# Fitting a nanobody to a Streptomyces SseB domain protein

A phenylalanine on a β-strand offers its aromatic ring to an approaching binder. It is the landmark of this site on the SseB protein N-terminal domain-containing protein from Streptomyces, where largely nonpolar strands are bordered by loops and a helix.

Target sequence: MPVVDEVAAGRRGFARLLGEFRRAAVLVPFDAQGSLWTADFNGVRWICAFSDEEALSRFAHAQQDAGREWEYRTVLGARLLDVMVPMLPGPAGVALDAGSDEGMLFPPVEGVVPEAAVVDLGGTR

Starting nanobody (VHH): QLQLVESGGGLVQAGGSMRLSCAASRNIVTYVMGWHRQAPGKQRELVAKILYDSTDYADSVKGRFTISRDNTKNTVYLQMNSLKVEDTAVYYCAAEGLSGTTSYWGQGTQVTVSS

The predicted pose of the binder on its target:
């Protein structure tokens, strides 16, 4: 047996979490312009999504925008990845529960988003 | 809350290589992780940053330095090759929230490149 169990176990763990995410209803906040709240890094937009109101509240509190009211929608994780990500101009992924110990990224790679939305995040290696 | 501890610094000859490590006390998956450096008498400057597998580098280090991370170990690395005397600085690990105002910094590790 090759000694690649750590990589295989990591892939099975991510696949399980991806499946759980796709079946979950998550909260998706909107920014002041009525657009999906994203964090941009190196040309990739990361849609911020939250597993529950407590996670969203912690994120909002950390932003120190205490007076600002948030609009949000409940969206199925699968709809977020399969429909909303491809609607954004340019590469996009999802950041679930940003700032928490159990935060996760769902990047725009094969197996996570539809093929048309897949990008090469590394460029040249 | 989030603690960052750098290691791997030291003395190295010009043209040599060195790898810095940054161990985080908690999950760093949703943080923009980065390395900054501060040479004597100069302002701290960004060296490299990474989110997931997407990276960005200062022009002065492109092609010579590589940032990477191992999420299973909550660790970020900076592989520094073809080192120059001007790379001499204290190198700091940093973590920035995706949309937050919070940044966390390590204590720094000295890198000295001798001619």
């Amino acid at each position: 047996m090759p000694v690649v169990d750590e990589v295989a176990a990591g892939r099975r763990g991510f696949a399980r979490l991806l499946g759980e995410f796709r079946r979950a209803a998550v909260l998706v906040p909107f920014d002041a312009q009525g657009s999906l709240w994203t964090a941009d890094f190196n040309g990739v937009r990361w849609i911020c999504a939250f597993s529950d109101e407590e996670a969203l509240s912690r994120f909002a509190h950390a932003q120190q925008d205490a007076g600002r009211e948030w609009e949000y929608r409940t969206v199925l994780g699968a709809r977020l990845l399969d429909v909303m990500v491809p609607m954004l101009p340019g590469p996009a992924g999802v950041a679930l529960d940003a700032g928490s110990d159990e935060g996760m990224l769902f990047p725009p790679v094969e197996g996570v988003v539809p093929e048309a939305a897949v990008v090469d995040l590394g460029g040249t290696r | 809350q989030l603690q960052l501890v750098e290691s791997g610094g030291g003395l190295v000859q010009a043209g040599g290589s060195m790898r810095l490590s940054c161990a985080a006390s908690r999950n760093i998956v949703t943080y923009v992780m980065g390395w900054h450096r501060q040479a004597p008498g100069k302002q701290r400057e960004l060296v490299a940053k990474i989110l997931y597998d997407s990276t960005d580098y200062a022009d002065s280090v492109k092609g010579r330095f590589t940032i990477s991370r191992d999420n299973t170990k909550n660790t970020v690395y900076l592989q520094m090759n073809s080192l120059k005397v001007e790379d001499t600085a204290v190198y700091y690990c940093a973590a920035e929230g995706l949309s937050g105002t919070t940044s966390y910094w390590g204590q720094g590790t000295q890198v000295t490149v001798s001619s």

All structures and outcomes here are computed rather than measured, with each effect judged by comparing scores of predicted interfaces. Residues are numbered sequentially along each chain, not by an antibody scheme.

That phenylalanine is the target's F41, and in the starting model the binder's V32, K49, L51 and S54 gather around it. Of the binder's three recognition loops, CDR1 follows the target's stretch from A98 to L105, CDR2 reaches from F41 to L121, and CDR3 meets A39 and F59. Each trial edits the baseline, the best design so far, and is compared with it.

## 1. What does D53->I do in CDR2?

Predicted affinity is higher. The binder's aspartate only grazes the target's L121 and G122, whereas isoleucine settles against L121. A nonpolar side chain is probably a better neighbour for leucine than a carboxylate, which prefers to stay in water. The edit joins the baseline.

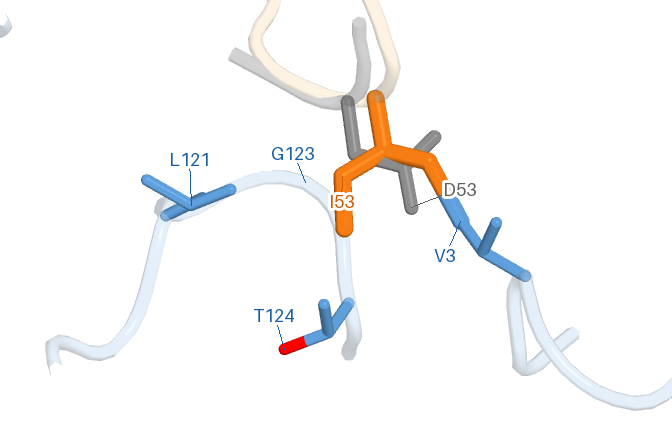
D53->I is shown near the target's V3, L121, G123 and T124, with the old side chain gray, the new one orange and target residues blue. Only one of the repeated predictions is pictured each time, with dashes for its possible hydrogen bonds; the text goes by what most predictions agree on, which may be fewer bonds.

## 2. How does G97->P fare in CDR3?

It is predicted to boost binding and is carried forward. The glycine has no steady partner, and proline merely brushes the target's G99. The larger changes are nearby: the binder's L98 reaches the target's W46, T101 meets the target's Q64, and S99 gains a hydrogen bond to the target's A98 backbone while losing one to Q63. Proline restricts the backbone, so it may help by shaping the loop.

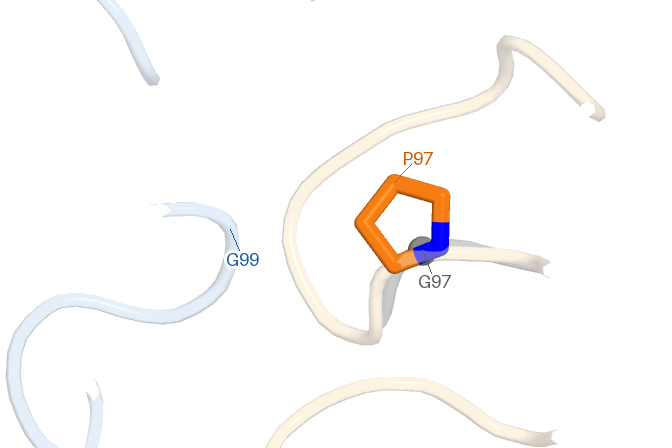
G97->P appears beside the target's G99.

## 3. What follows from T30->Y in CDR1?

Computed binding goes down sharply, so T30 stays. This threonine nestles among the target's A98, G103, M104 and L105 and hydrogen-bonds to the G99 backbone. The tyrosine variant cannot be placed reliably on the target, leaving its contacts unknown. A plausible reading is that the ring is too large for the niche.

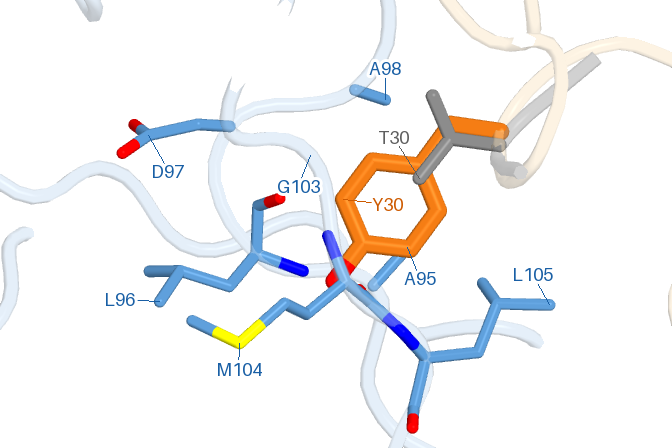
T30->Y is laid onto the earlier design's pose, among target residues including A98, G103, M104 and L105.

## 4. Does L98->I make a difference in CDR3?

Predicted binding is essentially unchanged. Leucine and isoleucine both rest against the target's A39 and W46. They have the same size and nonpolar character, and this patch seems indifferent to where the side chain branches. The baseline keeps L98.

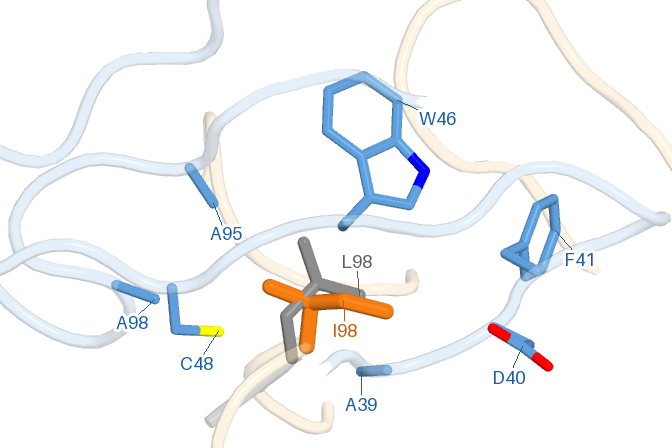
L98->I is drawn with the target's A39, F41, W46, C48 and A95.

## 5. What is the effect of S54->Y in CDR2?

The variant is far inferior by the score and is set aside. The binder's serine lies against the target's F41 and hydrogen-bonds to N42, while with tyrosine the model finds no dependable arrangement of the complex. Both residues have a hydroxyl, but tyrosine holds it beyond a bulky ring, probably too far out to do the same job.

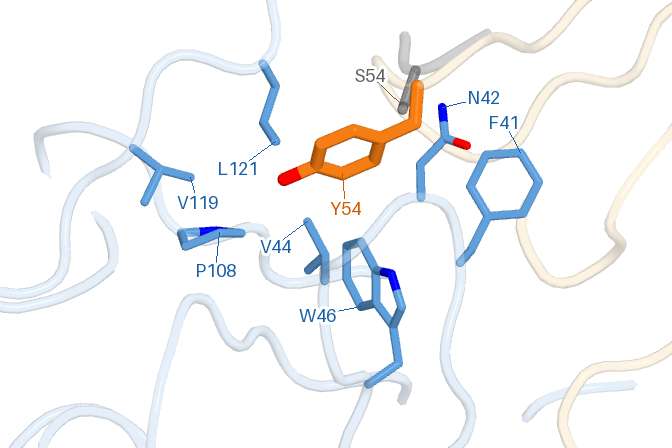
S54->Y is overlaid on the earlier design's pose, near the target's F41, N42, V44 and W46.

## 6. How does V29->I compare in CDR1?

Computed binding holds about level, and V29 remains. Valine touches the target's M104, and the slightly longer isoleucine touches L105 instead. Elsewhere, the binder's S99 gains contact with the target's A98, and the binder's T101 loses its hydrogen bond to the backbone of the target's A62. These exchanges appear to balance.

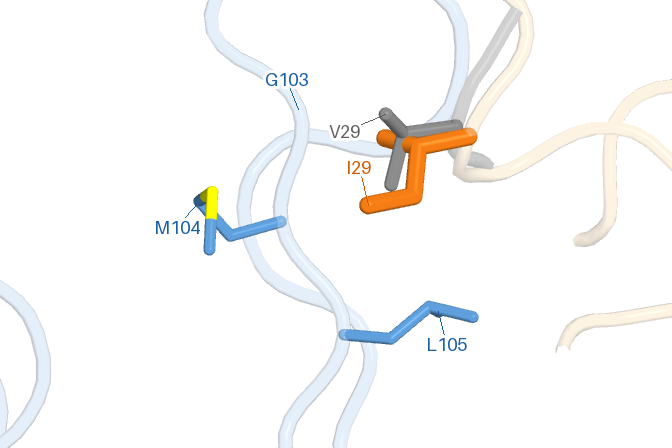
V29->I sits alongside the target's G103, M104 and L105.

## 7. What happens with L98->F?

Predicted affinity is much lower, so leucine stays. Phenylalanine keeps the contacts with the target's A39 and W46 and adds C48 and A95. However, the binder's S99 and T101 lose hydrogen bonds to the target's Q63, A98 and A62, and the binder's D70 comes near the target's like-charged E6.

Since isoleucine is tolerated here, the likely trouble is that the larger ring displaces CDR3. A side chain can touch more of the target while the interface as a whole suffers.

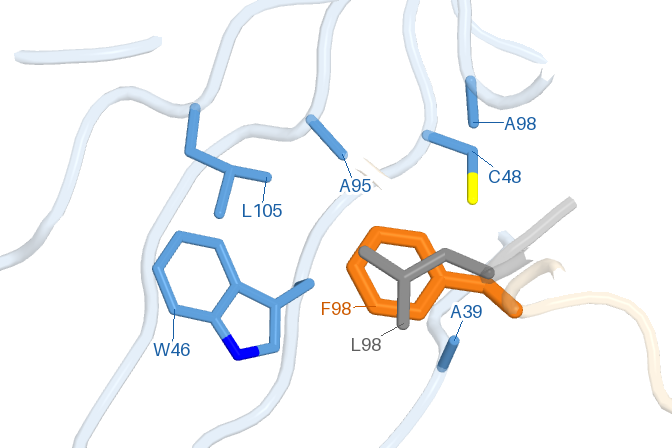
L98->F is shown among the target's A39, W46, C48 and A95.

## 8. What does R26->Q bring to CDR1?

This edit is predicted to diminish binding and is not kept. Arginine forms a salt bridge with the target's D101, while neutral glutamine only skims the target's G99 and D101. The binder's N27 picks up hydrogen bonds to the target's D101 and G103, and its T101 slips away from the target's Q64. The new bonds apparently do not replace the charge pair.

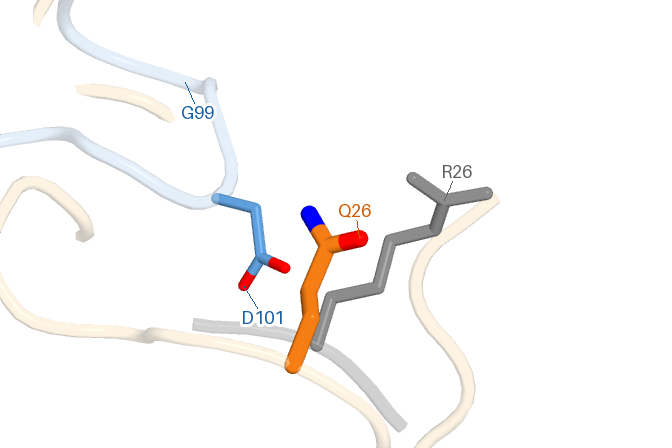
R26->Q is pictured with the target's G99 and D101.

## 9. How does N27->P + D56->N turn out?

Predicted binding is reduced, and neither edit is retained. In CDR1, proline still touches the target's D101 but lacks asparagine's hydrogen bond to that backbone. In CDR2, position 56 has only glancing contact with the target's N42 either way. The binder's V29 and T101 also part from the target's M104 and Q64, respectively. Proline is a reasonable suspect, but the paired edits cannot be judged separately.

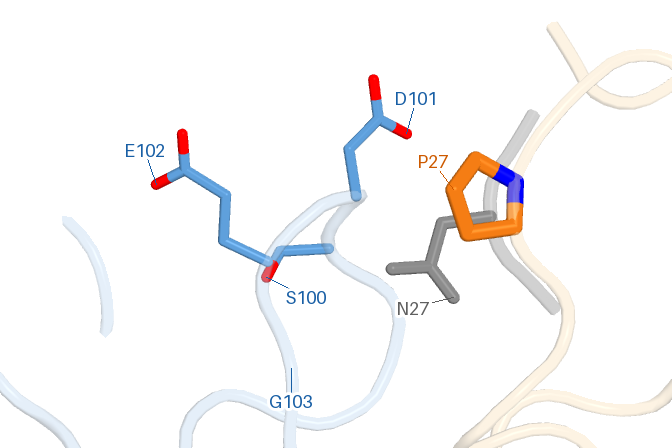
N27->P is seen beside the target's S100, D101, E102 and G103.

## 10. What comes of Y52->D in CDR2?

Computed binding falls steeply, and Y52 stays. Tyrosine lies against the target's P107 and L121, nonpolar surfaces that suit an aromatic ring. Aspartate makes only faint contact with the target's L105 and P107. It is probably both too short and too polar to cover this patch.

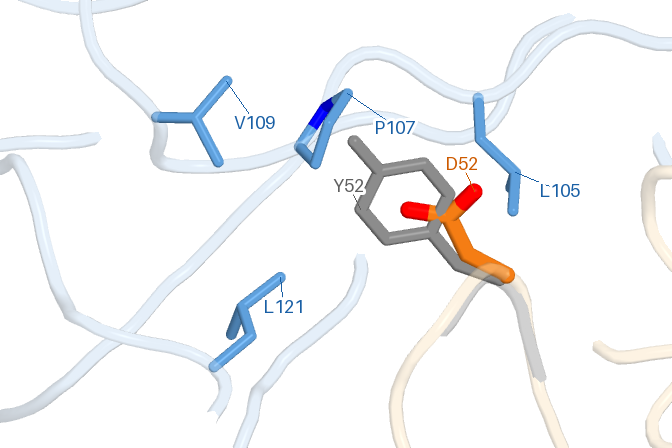
Y52->D is displayed with the target's L105, P107, V109 and L121.

## 11. Where does V29->F leave the design?

The variant is inferior by the score and is dropped. Valine's contact with the target's M104 gives way to a light touch on G103 and L105. The binder's N27 gains a hydrogen bond to the target's G103 backbone, while its T101 loses contact with the target's Q64. Taken with the isoleucine result, this suggests that a compact branched side chain fits better than a ring.

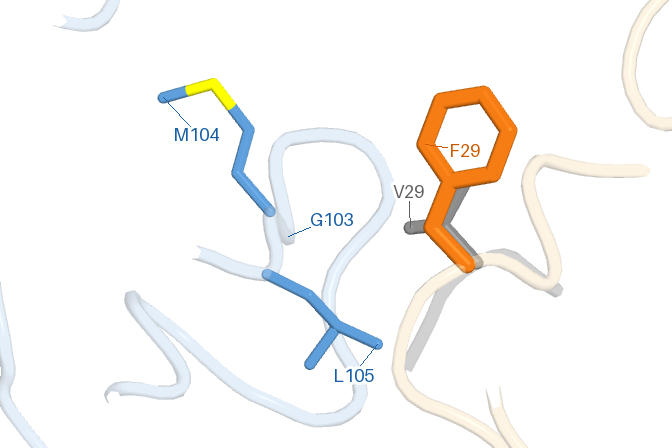
V29->F appears next to the target's G103, M104 and L105.

## 12. How does the interface respond to S54->W?

Predicted affinity is far lower, so serine remains. Tryptophan spreads across the target's F41, V44, W46, P108 and L121, but the hydrogen bond to N42 disappears. With tyrosine also faring badly, the position seems to favor a small polar residue, although crowding and the lost bond cannot be told apart as causes.

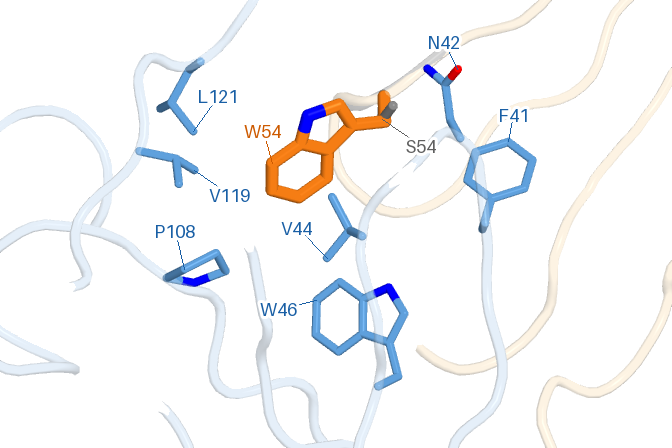
S54->W is drawn amid the target's F41, N42, V44, W46, P108 and L121.

## 13. What does Y52->N change?

Predicted binding is greatly reduced, and the baseline stands. Asparagine meets the target's L105 in place of P107 and L121, and the binder's T101 loses its links to the target's A62 and Q64. Because asparagine is neutral, charge alone is unlikely to explain the aspartate result. The missing ring is the common factor.

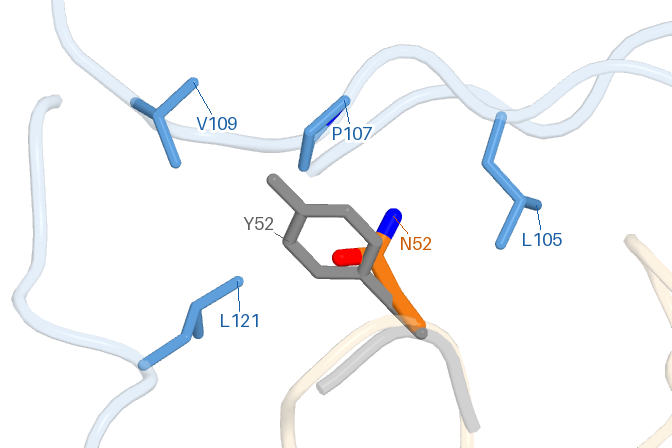
Y52->N is shown near the target's L105, P107, V109 and L121.

## 14. How does K49->M perform in CDR2?

Computed binding goes down, so K49 is retained. Both side chains lean on the target's F41, and the contacts do not explain the difference. Lysine's positive charge could interact favorably with the ring or with this generally acidic target, but that is conjecture.

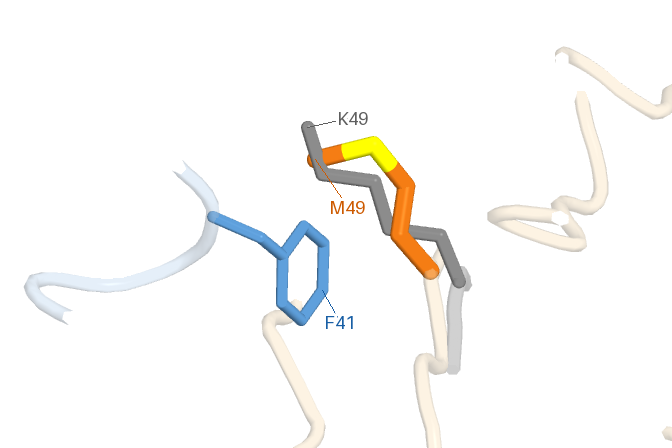
K49->M is pictured beside the target's F41.

## 15. What is the result of G100->P in CDR3?

Predicted affinity is lower, and glycine stays. Proline presses against the target's Q63, which glycine hardly reaches, and the binder's T101 gains contact with the target's A62. Yet T101 leaves the target's Q64, and the binder's S99 loses its hydrogen bonds to the target's Q63 and A98. Unlike position 97, this part of the loop may need glycine's backbone freedom.

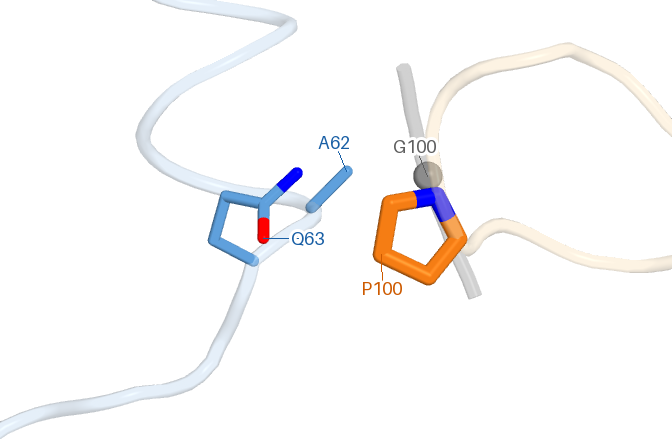
G100->P appears with the target's A62 and Q63.

## 16. What does S99->G + T101->D do to CDR3?

Predicted binding is improved, and both edits enter the baseline. At binder position 99, serine's contact with the target's F59 and hydrogen bonds to Q63 and A98 give way to a bond from glycine's backbone to the target's W37.

At binder position 101, threonine touches the target's Q64 and bonds to the A62 backbone. Aspartate instead lies against the target's Q63 and Q64, hydrogen-bonds to both through its own backbone, and also bonds to the Q64 backbone. The binder's T102 takes over the bond to A62, and its L98 reaches the target's A95. The loop seems to settle into a better fit, though neither edit can be credited alone.

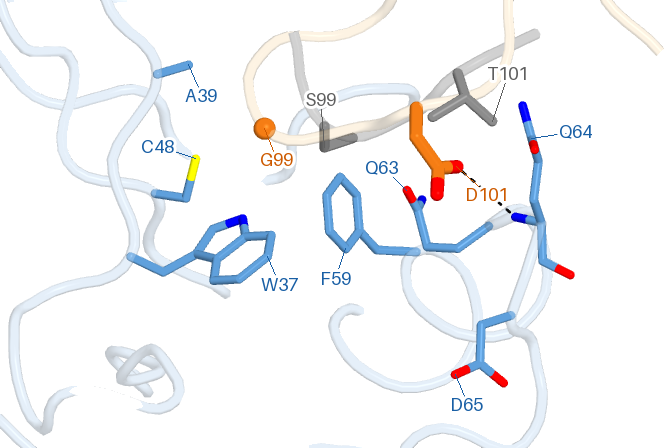
S99->G + T101->D is shown with target residues including W37, F59, Q63 and Q64.

## 17. How does Y52->E measure up?

It is predicted to diminish binding and is left out. Glutamate contacts the target's L105 but does not reproduce tyrosine's hold on P107 and L121. The loss is milder than with aspartate or asparagine, although the baseline has changed, so the longer side chain need not be the reason. All three replacements point to the value of the ring.

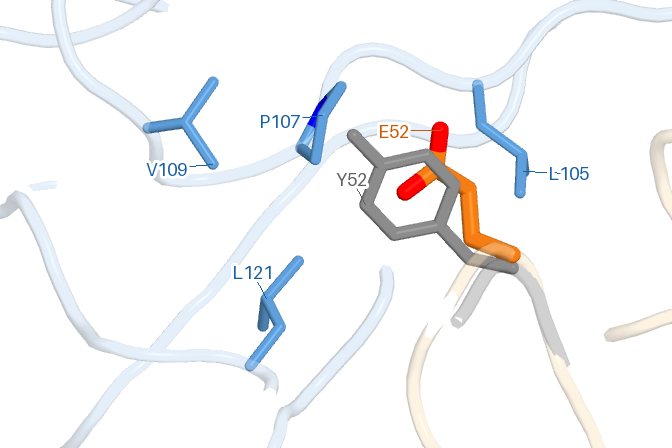
Y52->E is seen with the target's L105, P107, V109 and L121.

## 18. What effect has T55->D in CDR2?

Predicted affinity is about the same, and T55 stays. Either residue hydrogen-bonds to the target's N42 through its backbone, which needs no particular side chain. Aspartate adds a salt bridge to the target's R125 without evident benefit, perhaps because that residue ends the chain and is likely to be mobile and exposed to water.

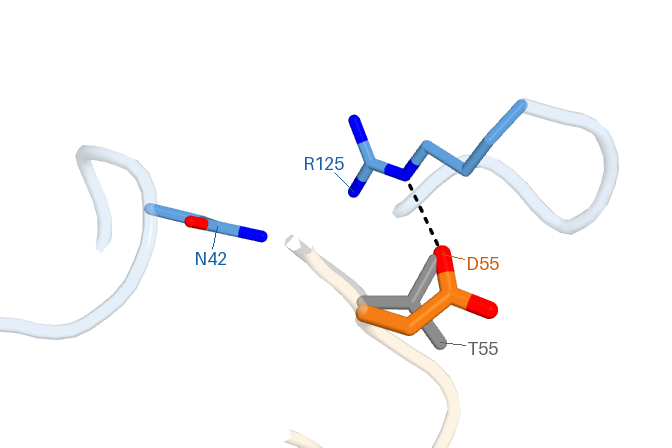
T55->D is drawn with the target's N42 and R125.

## 19. What happens with K49->D + L51->A in CDR2?

Computed binding drops a long way, and neither edit is adopted. In the baseline, both residues contact the target's F41, and L51 also meets the target's W46 and L105. The variant yields no trustworthy placement. Reversing a charge while trimming a nonpolar side chain may undo the packing around F41, but each edit's share is unknown.

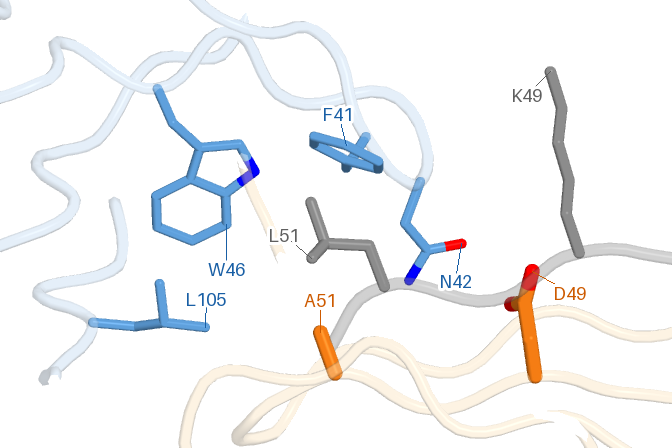
K49->D + L51->A is shown with the target's F41, N42, W46 and L105.

## The best design overall

The best design carries D53->I + G97->P + S99->G + T101->D. It is far superior to the start by the score, and its interface is predicted with confidence.

Final sequence: QLQLVESGGGLVQAGGSMRLSCAASRNIVTYVMGWHRQAPGKQRELVAKILYISTDYADSVKGRFTISRDNTKNTVYLQMNSLKVEDTAVYYCAAEPLGGDTSYWGQGTQVTVSS

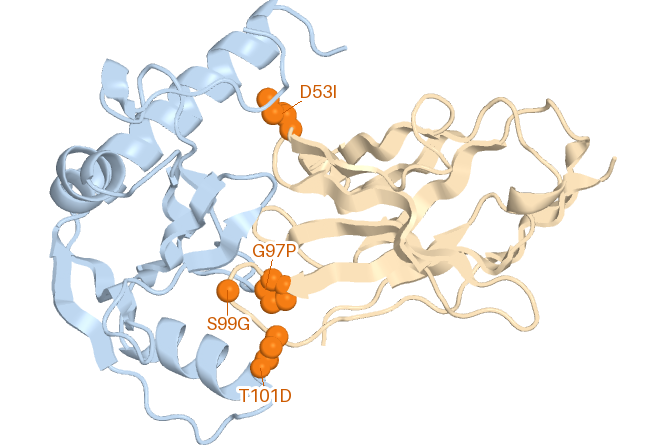
The whole final complex is shown with the target pale blue, the binder pale orange and the side chains that differ from the start as orange spheres.

## What this target wants from a binder

Around the target's F41, the predictions favor a CDR2 with lysine at 49, leucine at 51 (edited only as part of a pair) and a small serine at 54 that bonds to the target's N42. The target's P107 and L121 patch is best served by the binder's aromatic Y52 and nonpolar I53.

In CDR1, they favor a positive R26 opposite the target's D101, a compact T30, and valine or isoleucine at 29. Hydrogen bonding by the binder's N27 may also contribute.

In CDR3, they favor proline at 97 and leucine or isoleucine at 98, facing the target's A39 and W46. The binder's G99, G100 and D101 together suit hydrogen bonding to the target's W37, Q63 and Q64.

The predictions argue against aromatic rings at binder positions 29, 30, 54 and 98, acidic or small polar replacements for Y52, proline at 100, and loss of the positive side chains at 26 and 49. Extra bulk is especially unfavorable in these models when it costs existing hydrogen bonds.